# Reading an Interface: A Nanobody against the RNA Polymerase Beta Subunit

The target is the beta subunit of DNA-directed RNA polymerase, the enzyme that copies DNA into RNA, from *Nocardia cyriacigeorgica*. The chain used here may be only one domain of it.

Target sequence: MTLLQVCQSVHEVVYVYRHRFGFPVEVVADRPLLITGRDMTAVSMPQPLGRVVRDHLVRAGVASVPVITHLKHPRWIFLVGLDRPTDTPSSGMLAAFGVDVVRADKRVWLPHLYASVGWRWESEPHPMSPSGRPAVPVRAELLTTTRAVVEL

The binder is a nanobody of 121 residues, which reaches its target mostly through three loops, CDR1, CDR2 and CDR3.

Starting design: QVQLVESGGGLVQAGGSLRLSCAASGFTVSRNNMRWYRQAPGKEREWVAAILVQIDKTYYADSVKGRFTISRDNAKNTVYLQMNSLKPEDTAVYYCNVALLDSAGRTQYYWGQGTQVTVSA

Predicted starting complex, target first:
Amino acid sequence: MTLLQVCQSVHEVVYVYRHRFGFPVEVVADRPLLITGRDMTAVSMPQPLGRVVRDHLVRAGVASVPVITHLKHPRWIFLVGLDRPTDTPSSGMLAAFGVDVVRADKRVWLPHLYASVGWRWESEPHPMSPSGRPAVPVRAELLTTTRAVVEL
Amino acid sequence: QVQLVESGGGLVQAGGSLRLSCAASGFTVSRNNMRWYRQAPGKEREWVAAILVQIDKTYYADSVKGRFTISRDNAKNTVYLQMNSLKPEDTAVYYCNVALLDSAGRTQYYWGQGTQVTVSA
Repeated sequence: MTLLQVCQSVHEVVYVYRHRFGFPVEVVADRPLLITGRDMTAVSMPQPLGRVVRDHLVRAGVASVPVITHLKHPRWIFLVGLDRPTDTPSSGMLAAFGVDVVRADKRVWLPHLYASVGWRWESEPHPMSPSGRPAVPVRAELLTTTRAVVEL
Repeated sequence: QVQLVESGGGLVQAGGSLRLSCAASGFTVSRNNMRWYRQAPGKEREWVAAILVQIDKTYYADSVKGRFTISRDNAKNTVYLQMNSLKPEDTAVYYCNVALLDSAGRTQYYWGQGTQVTVSA
């Protein structure tokens, strides 16, 4: 059983997100959400494209590729880290492929105890590194991989 | 020895239709993502449409969505761009494009010579 699967309360889920995964989480109405723009943000895309992109990242040796999905909507939300030059290119032409680069100060709902009610992990994150950084791909690496998938 | 040869361009009045062809050689269109680009005078080349073969989906720039259709005929090793409801702002040289890996694993981009599309008011 994973760290999240053994949680019995929202408090335990939030503890795991904050202290085992290193996520910047706030709680609103007993629901955990990630606030983008601190050390993390998200990139969403349609599920078929997301599967190929994830497969490429895994083959390239990226061990932790956290992906959230909603049971009623076939989109994958990749959690990604920000490198501190913020001059990473925007989605550009990738927007036409349904790729959305989530801006700072946005809310991303995180799965909680009742994953059957909507949001769930397609790929669970690994625990944070000893340095305290979340185990997520860098946004630039994800976008470069996505461009390669649509070009090659 | 990779080649892309576009054809089917011409002069057409606004509201008209054209079908562009891109005959490919040196690779198979059935196994490779294919794209159309266009370049109007004094402007940067812009992406128009793509086929992503791994997921069997087609994609379009917002400016052409609903009016243009990319397709392929694998037996003829040819990609098409059906352009309907043409507007003067569609006037450009149209290019087809493929990206392939060379023997060193580097991405190489191949372009055709282009075909001119002119849409009069």

Residues are numbered sequentially along each chain, not by an antibody scheme. No binding measurement enters these notes: structures and outcomes alike are computed.

The site is mostly greasy. Target residues P48, L49 and V52 form one helical patch, M93, A96 and F97 another, and V149 to L152 close the chain, with E151 supplying a negative charge. In the starting model, the binder's W47, A50, L52 and Y59 gather around target F97. Binder I55 covers P48 and L49, Q54 touches V52, and N33, R35, L101, T107 and Y109 work along the chain end.

Each trial alters the running best, meaning the best design so far. Try to guess each outcome before reading on.

## Trial 1: Y59F with T107V

Two substitutions enter together. In CDR2, binder Y59 lies against target F97; in CDR3, binder T107 lies against target L152. Both changes remove a hydroxyl group.

Predicted log entry for the pair against the running best: better. Both substitutions are carried forward.

F59 still rests on F97 and V107 on L152, while binder Y109 loses its packing against E151. A likely reason is that less polar side chains suit these greasy neighbors, though the pair cannot be split into separate credits.

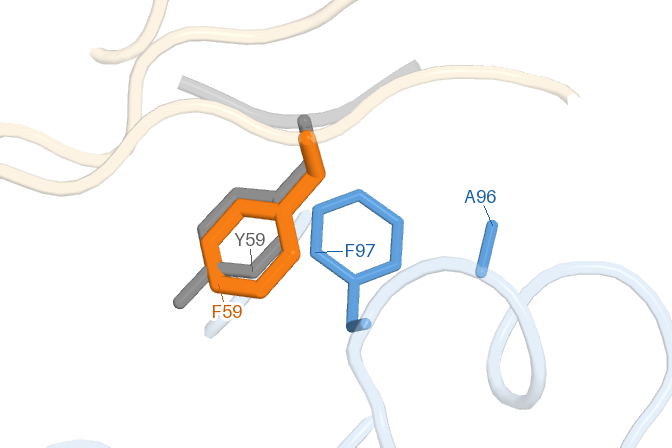
Close-up of Y59F, with the old side chain in gray, the new one in orange and target residues A96 and F97 in blue. In every panel, a dashed line is a polar contact in that particular model; the text follows the consensus of the predictions, so the two can differ.

## Trial 2: L100M

Binder L100, in CDR3, has no lasting contact with the target. The substitution swaps one greasy side chain for a longer, more flexible one.

Versus the running best, the L100M variant is probably the stronger binder, and it becomes the new running best.

M100 now just grazes target L152. Extra reach may help, but so faint a contact explains little.

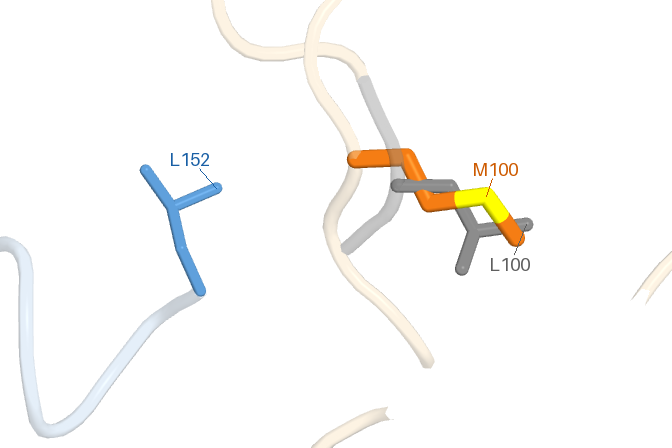
Close-up of L100M, with target residue L152.

## Trial 3: N33M with I55V

Binder N33, in CDR1, hydrogen-bonds to the backbone of target V149 and V150 and packs against L152. Binder I55, in CDR2, covers P48 and L49. Both change at once.

When the pair is introduced into the running best, predicted binding declines sharply. The running best stays as it was.

The model finds no trustworthy placement for this variant, so its contacts cannot be read. Methionine cannot replace asparagine's side-chain hydrogen bonds, which may matter here, but this trial alone does not separate the two changes.

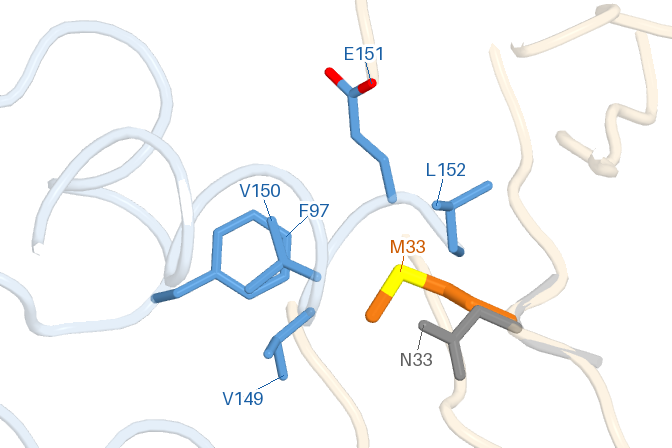
Close-up of N33M, laid onto the earlier design's pose, with target residues F97, V149, V150, E151 and L152.

## Trial 4: L52Y with A99H

Binder L52, in CDR2, packs on target F97 and V150. Binder A99, in CDR3, makes only slight contact with E151 and L152. Both receive larger, more polar side chains.

Quick pass on the pair: it seems to hurt predicted binding badly. Neither substitution is kept.

Again no reliable pose emerges. The added bulk may crowd the interface, but which substitution does the damage remains unknown.

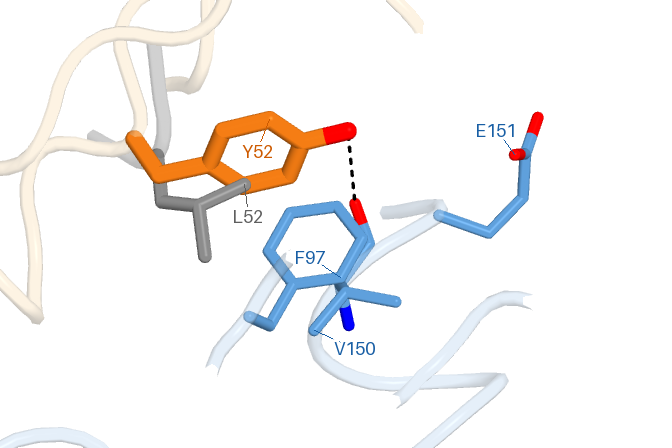
Close-up of L52Y, with target residues F97, V150 and E151.

## Trial 5: A50F

Binder A50 sits in CDR2, its small side chain against target F97. The substitution puts a large aromatic ring there, offering ring-to-ring contact at the price of space.

Predicted log entry for A50F against the running best: far worse. Alanine stays.

The variant has no dependable pose, so any contact with F97 is unconfirmed. Size is the probable problem: phenylalanine needs much more room than alanine.

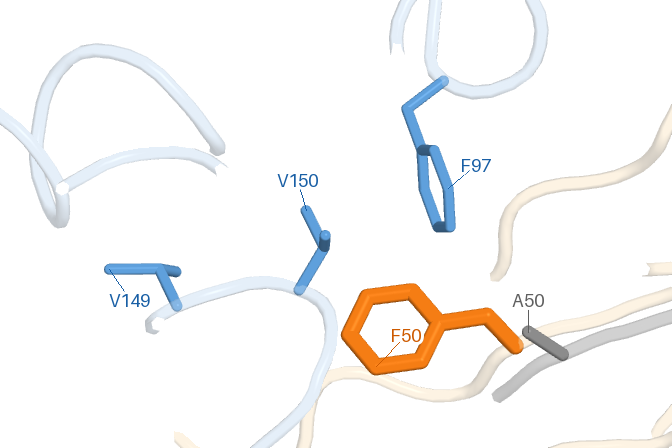
Close-up of A50F, with target residues F97, V149 and V150.

## Trial 6: F59L

Binder F59, which entered in the first trial, packs on target F97. Leucine keeps the greasy character but gives up the aromatic ring.

Versus the running best, the F59L variant is probably a much weaker binder. F59 stays.

The modelled complex is too uncertain to show what L59 touches. The loss may reflect the missing ring, since leucine is still hydrophobic.

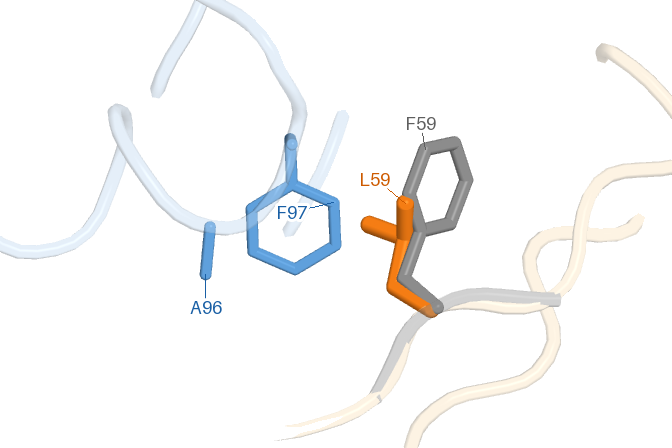
Close-up of F59L, laid onto the earlier design's pose, with target residues A96 and F97.

## Trial 7: I55L

Binder I55 packs on target P48 and L49. Leucine has the same atoms as isoleucine, branched at a different point.

When I55L is introduced into the running best, predicted binding falls steeply. I55 remains.

No firm pose is available for L55. Because size and greasiness are unchanged, side-chain shape is the natural suspect.

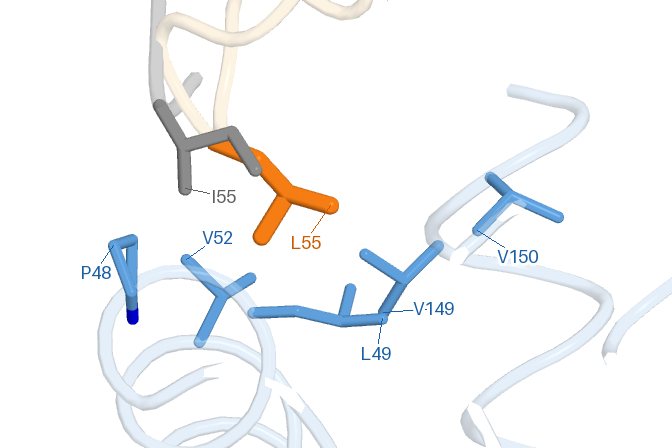
Close-up of I55L, laid onto the earlier design's pose, with target residues P48, L49, V52, V149 and V150.

## Trial 8: R35H

Binder R35, in CDR1, hydrogen-bonds to the backbone of target E151 and packs against that residue. Histidine is smaller and carries less positive charge, so the exchange puts a favorable-looking partner for an acidic residue at risk.

Quick pass on R35H: it seems to help predicted binding. H35 joins the running best.

H35 hydrogen-bonds to the backbone of V150 instead, and binder W47 gains packing on target M93. Perhaps the smaller side chain lets the surrounding contacts settle better.

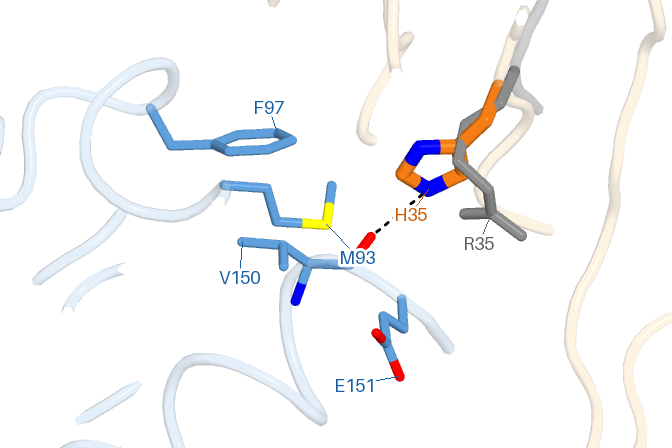
Close-up of R35H, with target residues M93, F97, V150 and E151.

## Trial 9: I55R

The binder's I55 still covers target P48 and L49. Arginine would bring length and a positive charge to this greasy patch.

Predicted log entry for I55R against the running best: far worse. The substitution is dropped.

R55 keeps no lasting target contact, although binder A99 now packs on E151. A charged side chain is probably a poor match for proline and leucine.

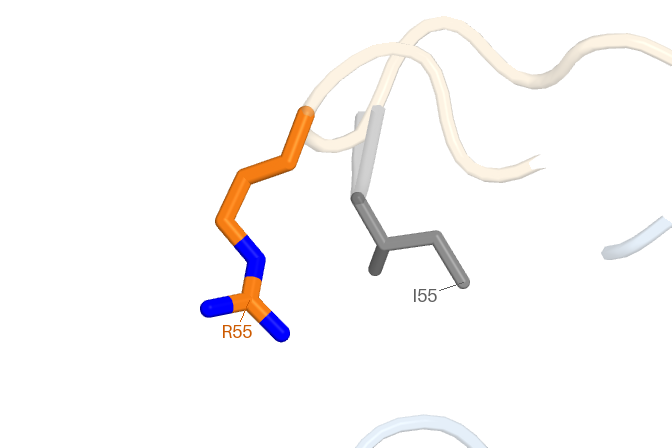
Close-up of I55R, with the old binder laid onto the new pose; no target residue is close enough to be drawn.

## Trial 10: Q54F

Binder Q54, in CDR2, packs on target V52. Phenylalanine offers a broad greasy surface beside a greasy residue.

Versus the running best, the Q54F variant is probably the weaker binder. Q54 stays.

F54 actually touches more of the target: L49, V52 and V149. But binder I55 loses its packing on L49, so the bulky ring may gain contact at its neighbor's expense.

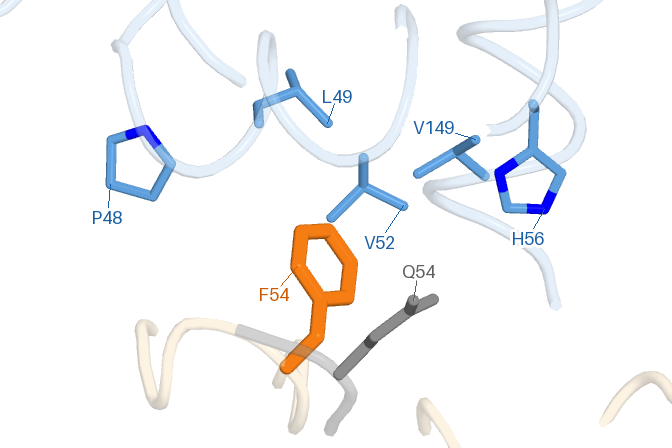
Close-up of Q54F, with target residues P48, L49, V52, H56 and V149.

## Trial 11: Q54K

The same binder residue, Q54, still packs on target V52. Lysine is long and flexible like glutamine, but positively charged.

When Q54K is introduced into the running best, predicted binding holds about steady. With no gain, the running best keeps Q54.

K54 makes only light contact with V52 and H56. The position seems to tolerate a flexible polar chain, perhaps because little depends on its contacts.

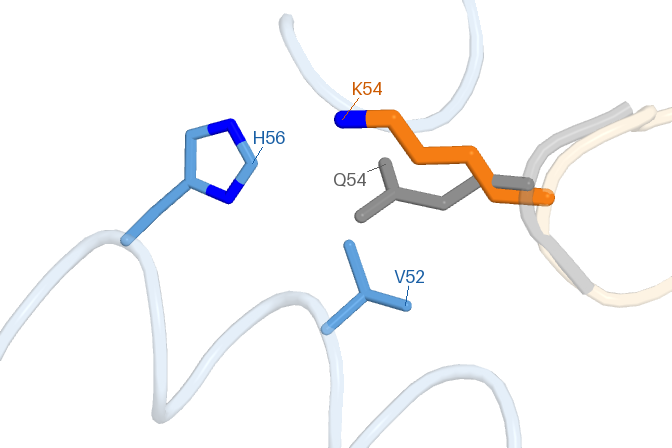
Close-up of Q54K, with target residues V52 and H56.

## Trial 12: F59M

Binder F59 packs on target F97. Methionine is greasy and flexible, but not aromatic.

Quick pass on F59M: it seems to hurt predicted binding severely. F59 is retained.

M59 packs on target P46 rather than F97. Losing the aromatic partner for F97 is a plausible cause, and it fits the earlier leucine result.

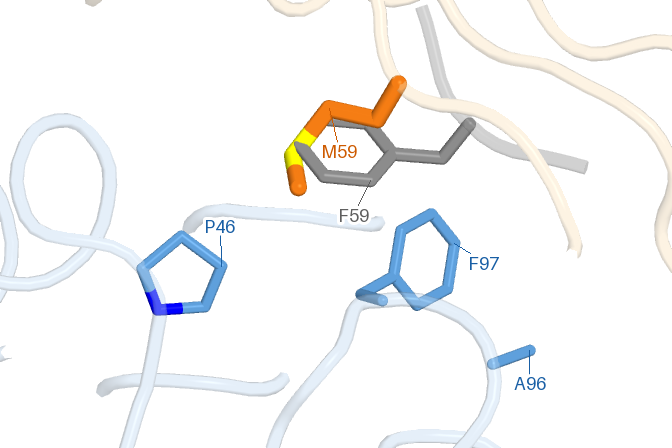
Close-up of F59M, with target residues P46, A96 and F97.

## Trial 13: I55V

Binder I55 packs on target P48 and L49. Valine, slightly smaller, is tried here without a change at N33.

Predicted log entry for I55V against the running best: about equivalent. I55 is kept.

V55 touches P48, L49 and V52, and binder K57 gains packing on P48. Valine shares isoleucine's branching near the backbone, which may be why it is tolerated. The result also points to N33M as the likelier culprit in the earlier pair, though the background has since changed at position 35.

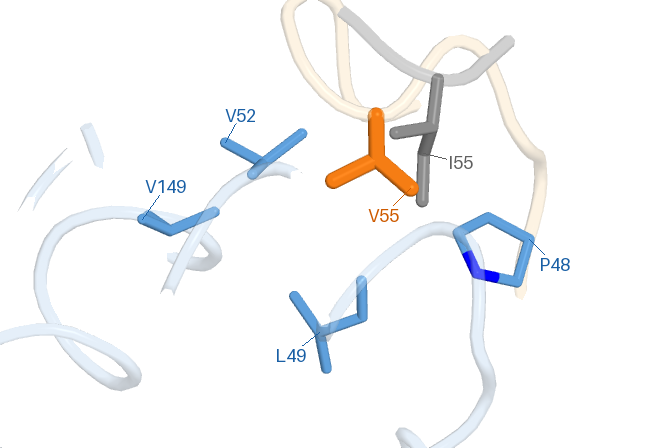
Close-up of I55V, with target residues P48, L49, V52 and V149.

## Trial 14: A50I

Binder A50 lies against target F97. Isoleucine adds greasy bulk without a ring.

Versus the running best, the A50I variant is probably far weaker as a binder. A50 stays.

The model again gives no pose to rely on. As with phenylalanine, excess size is the simplest guess.

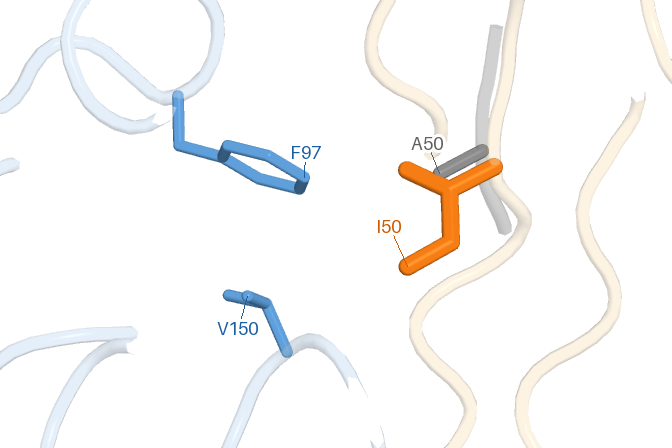
Close-up of A50I, with target residues F97 and V150.

## Trial 15: A99F

Binder A99 makes slight contact with target E151 and L152. Phenylalanine could turn that into a substantial one.

When A99F is introduced into the running best, predicted binding drops heavily. A99 remains.

F99 does pack on both E151 and L152, yet binder Y109 loses its hydrogen bond to E151. The large ring may disturb that more valuable polar contact.

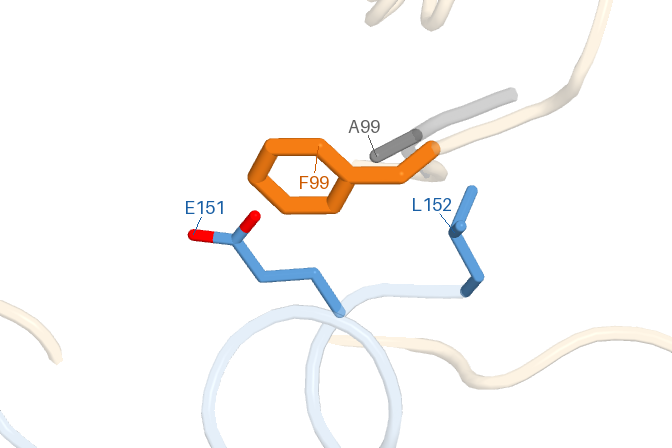
Close-up of A99F, with target residues E151 and L152.

## Trial 16: A50P

Binder A50 packs on target F97. Proline is only modestly larger, but its ring stiffens the backbone.

Quick pass on A50P: it seems to hurt predicted binding greatly. The substitution is not carried forward.

P50 still packs on F97, while binder W47 loses M93. That one lost contact hardly accounts for so large a drop; proline's rigidity may contribute.

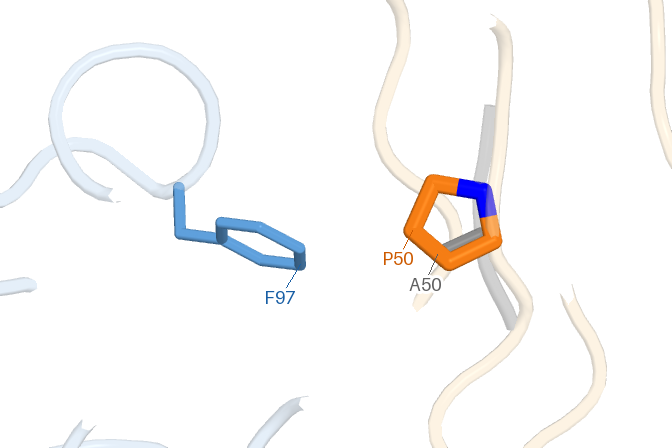
Close-up of A50P, with target residue F97.

## The overall best

The best design is the one reached with R35H. It carries Y59F, T107V, L100M and R35H, and is predicted to bind far better than the start. Its interface is modelled with moderate confidence.

Final design: QVQLVESGGGLVQAGGSLRLSCAASGFTVSRNNMHWYRQAPGKEREWVAAILVQIDKTFYADSVKGRFTISRDNAKNTVYLQMNSLKPEDTAVYYCNVAMLDSAGRVQYYWGQGTQVTVSA

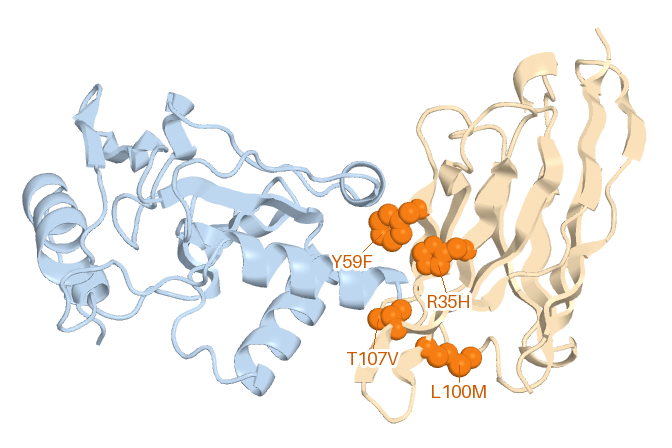
The whole final complex, with the target in pale blue, the binder in pale orange and the side chains that differ from the start as orange spheres.

## What this target wants from a binder

Around target F97, the predictions favor an aromatic side chain at binder position 59 and a small one at 50. Leucine and methionine fail at 59; phenylalanine, isoleucine and proline all fail at 50. W47 and L52 also pack here. W47 was never varied, and L52 changed only alongside A99, so its own needs remain open.

Over P48 and L49, position 55 favors isoleucine or valine; leucine and arginine are both predicted to be costly. Next door, position 54 accepts glutamine or lysine, but a bulky aromatic ring looks unwise.

Along the chain end, the predictions favor hydrogen-bonding side chains: N33 and H35 toward the backbone of V149 and V150, and Y109 toward E151. The case for N33 is indirect, since it changed only in a pair. Near L152, L101 and V107 supply greasy contact and M100 a light touch, though V107 was tested only together with F59. Position 99 is best left small.

The broader lesson is that more contact is not always better. Q54F and A99F both touch more of the target, yet both are predicted to weaken binding as a neighboring contact is lost.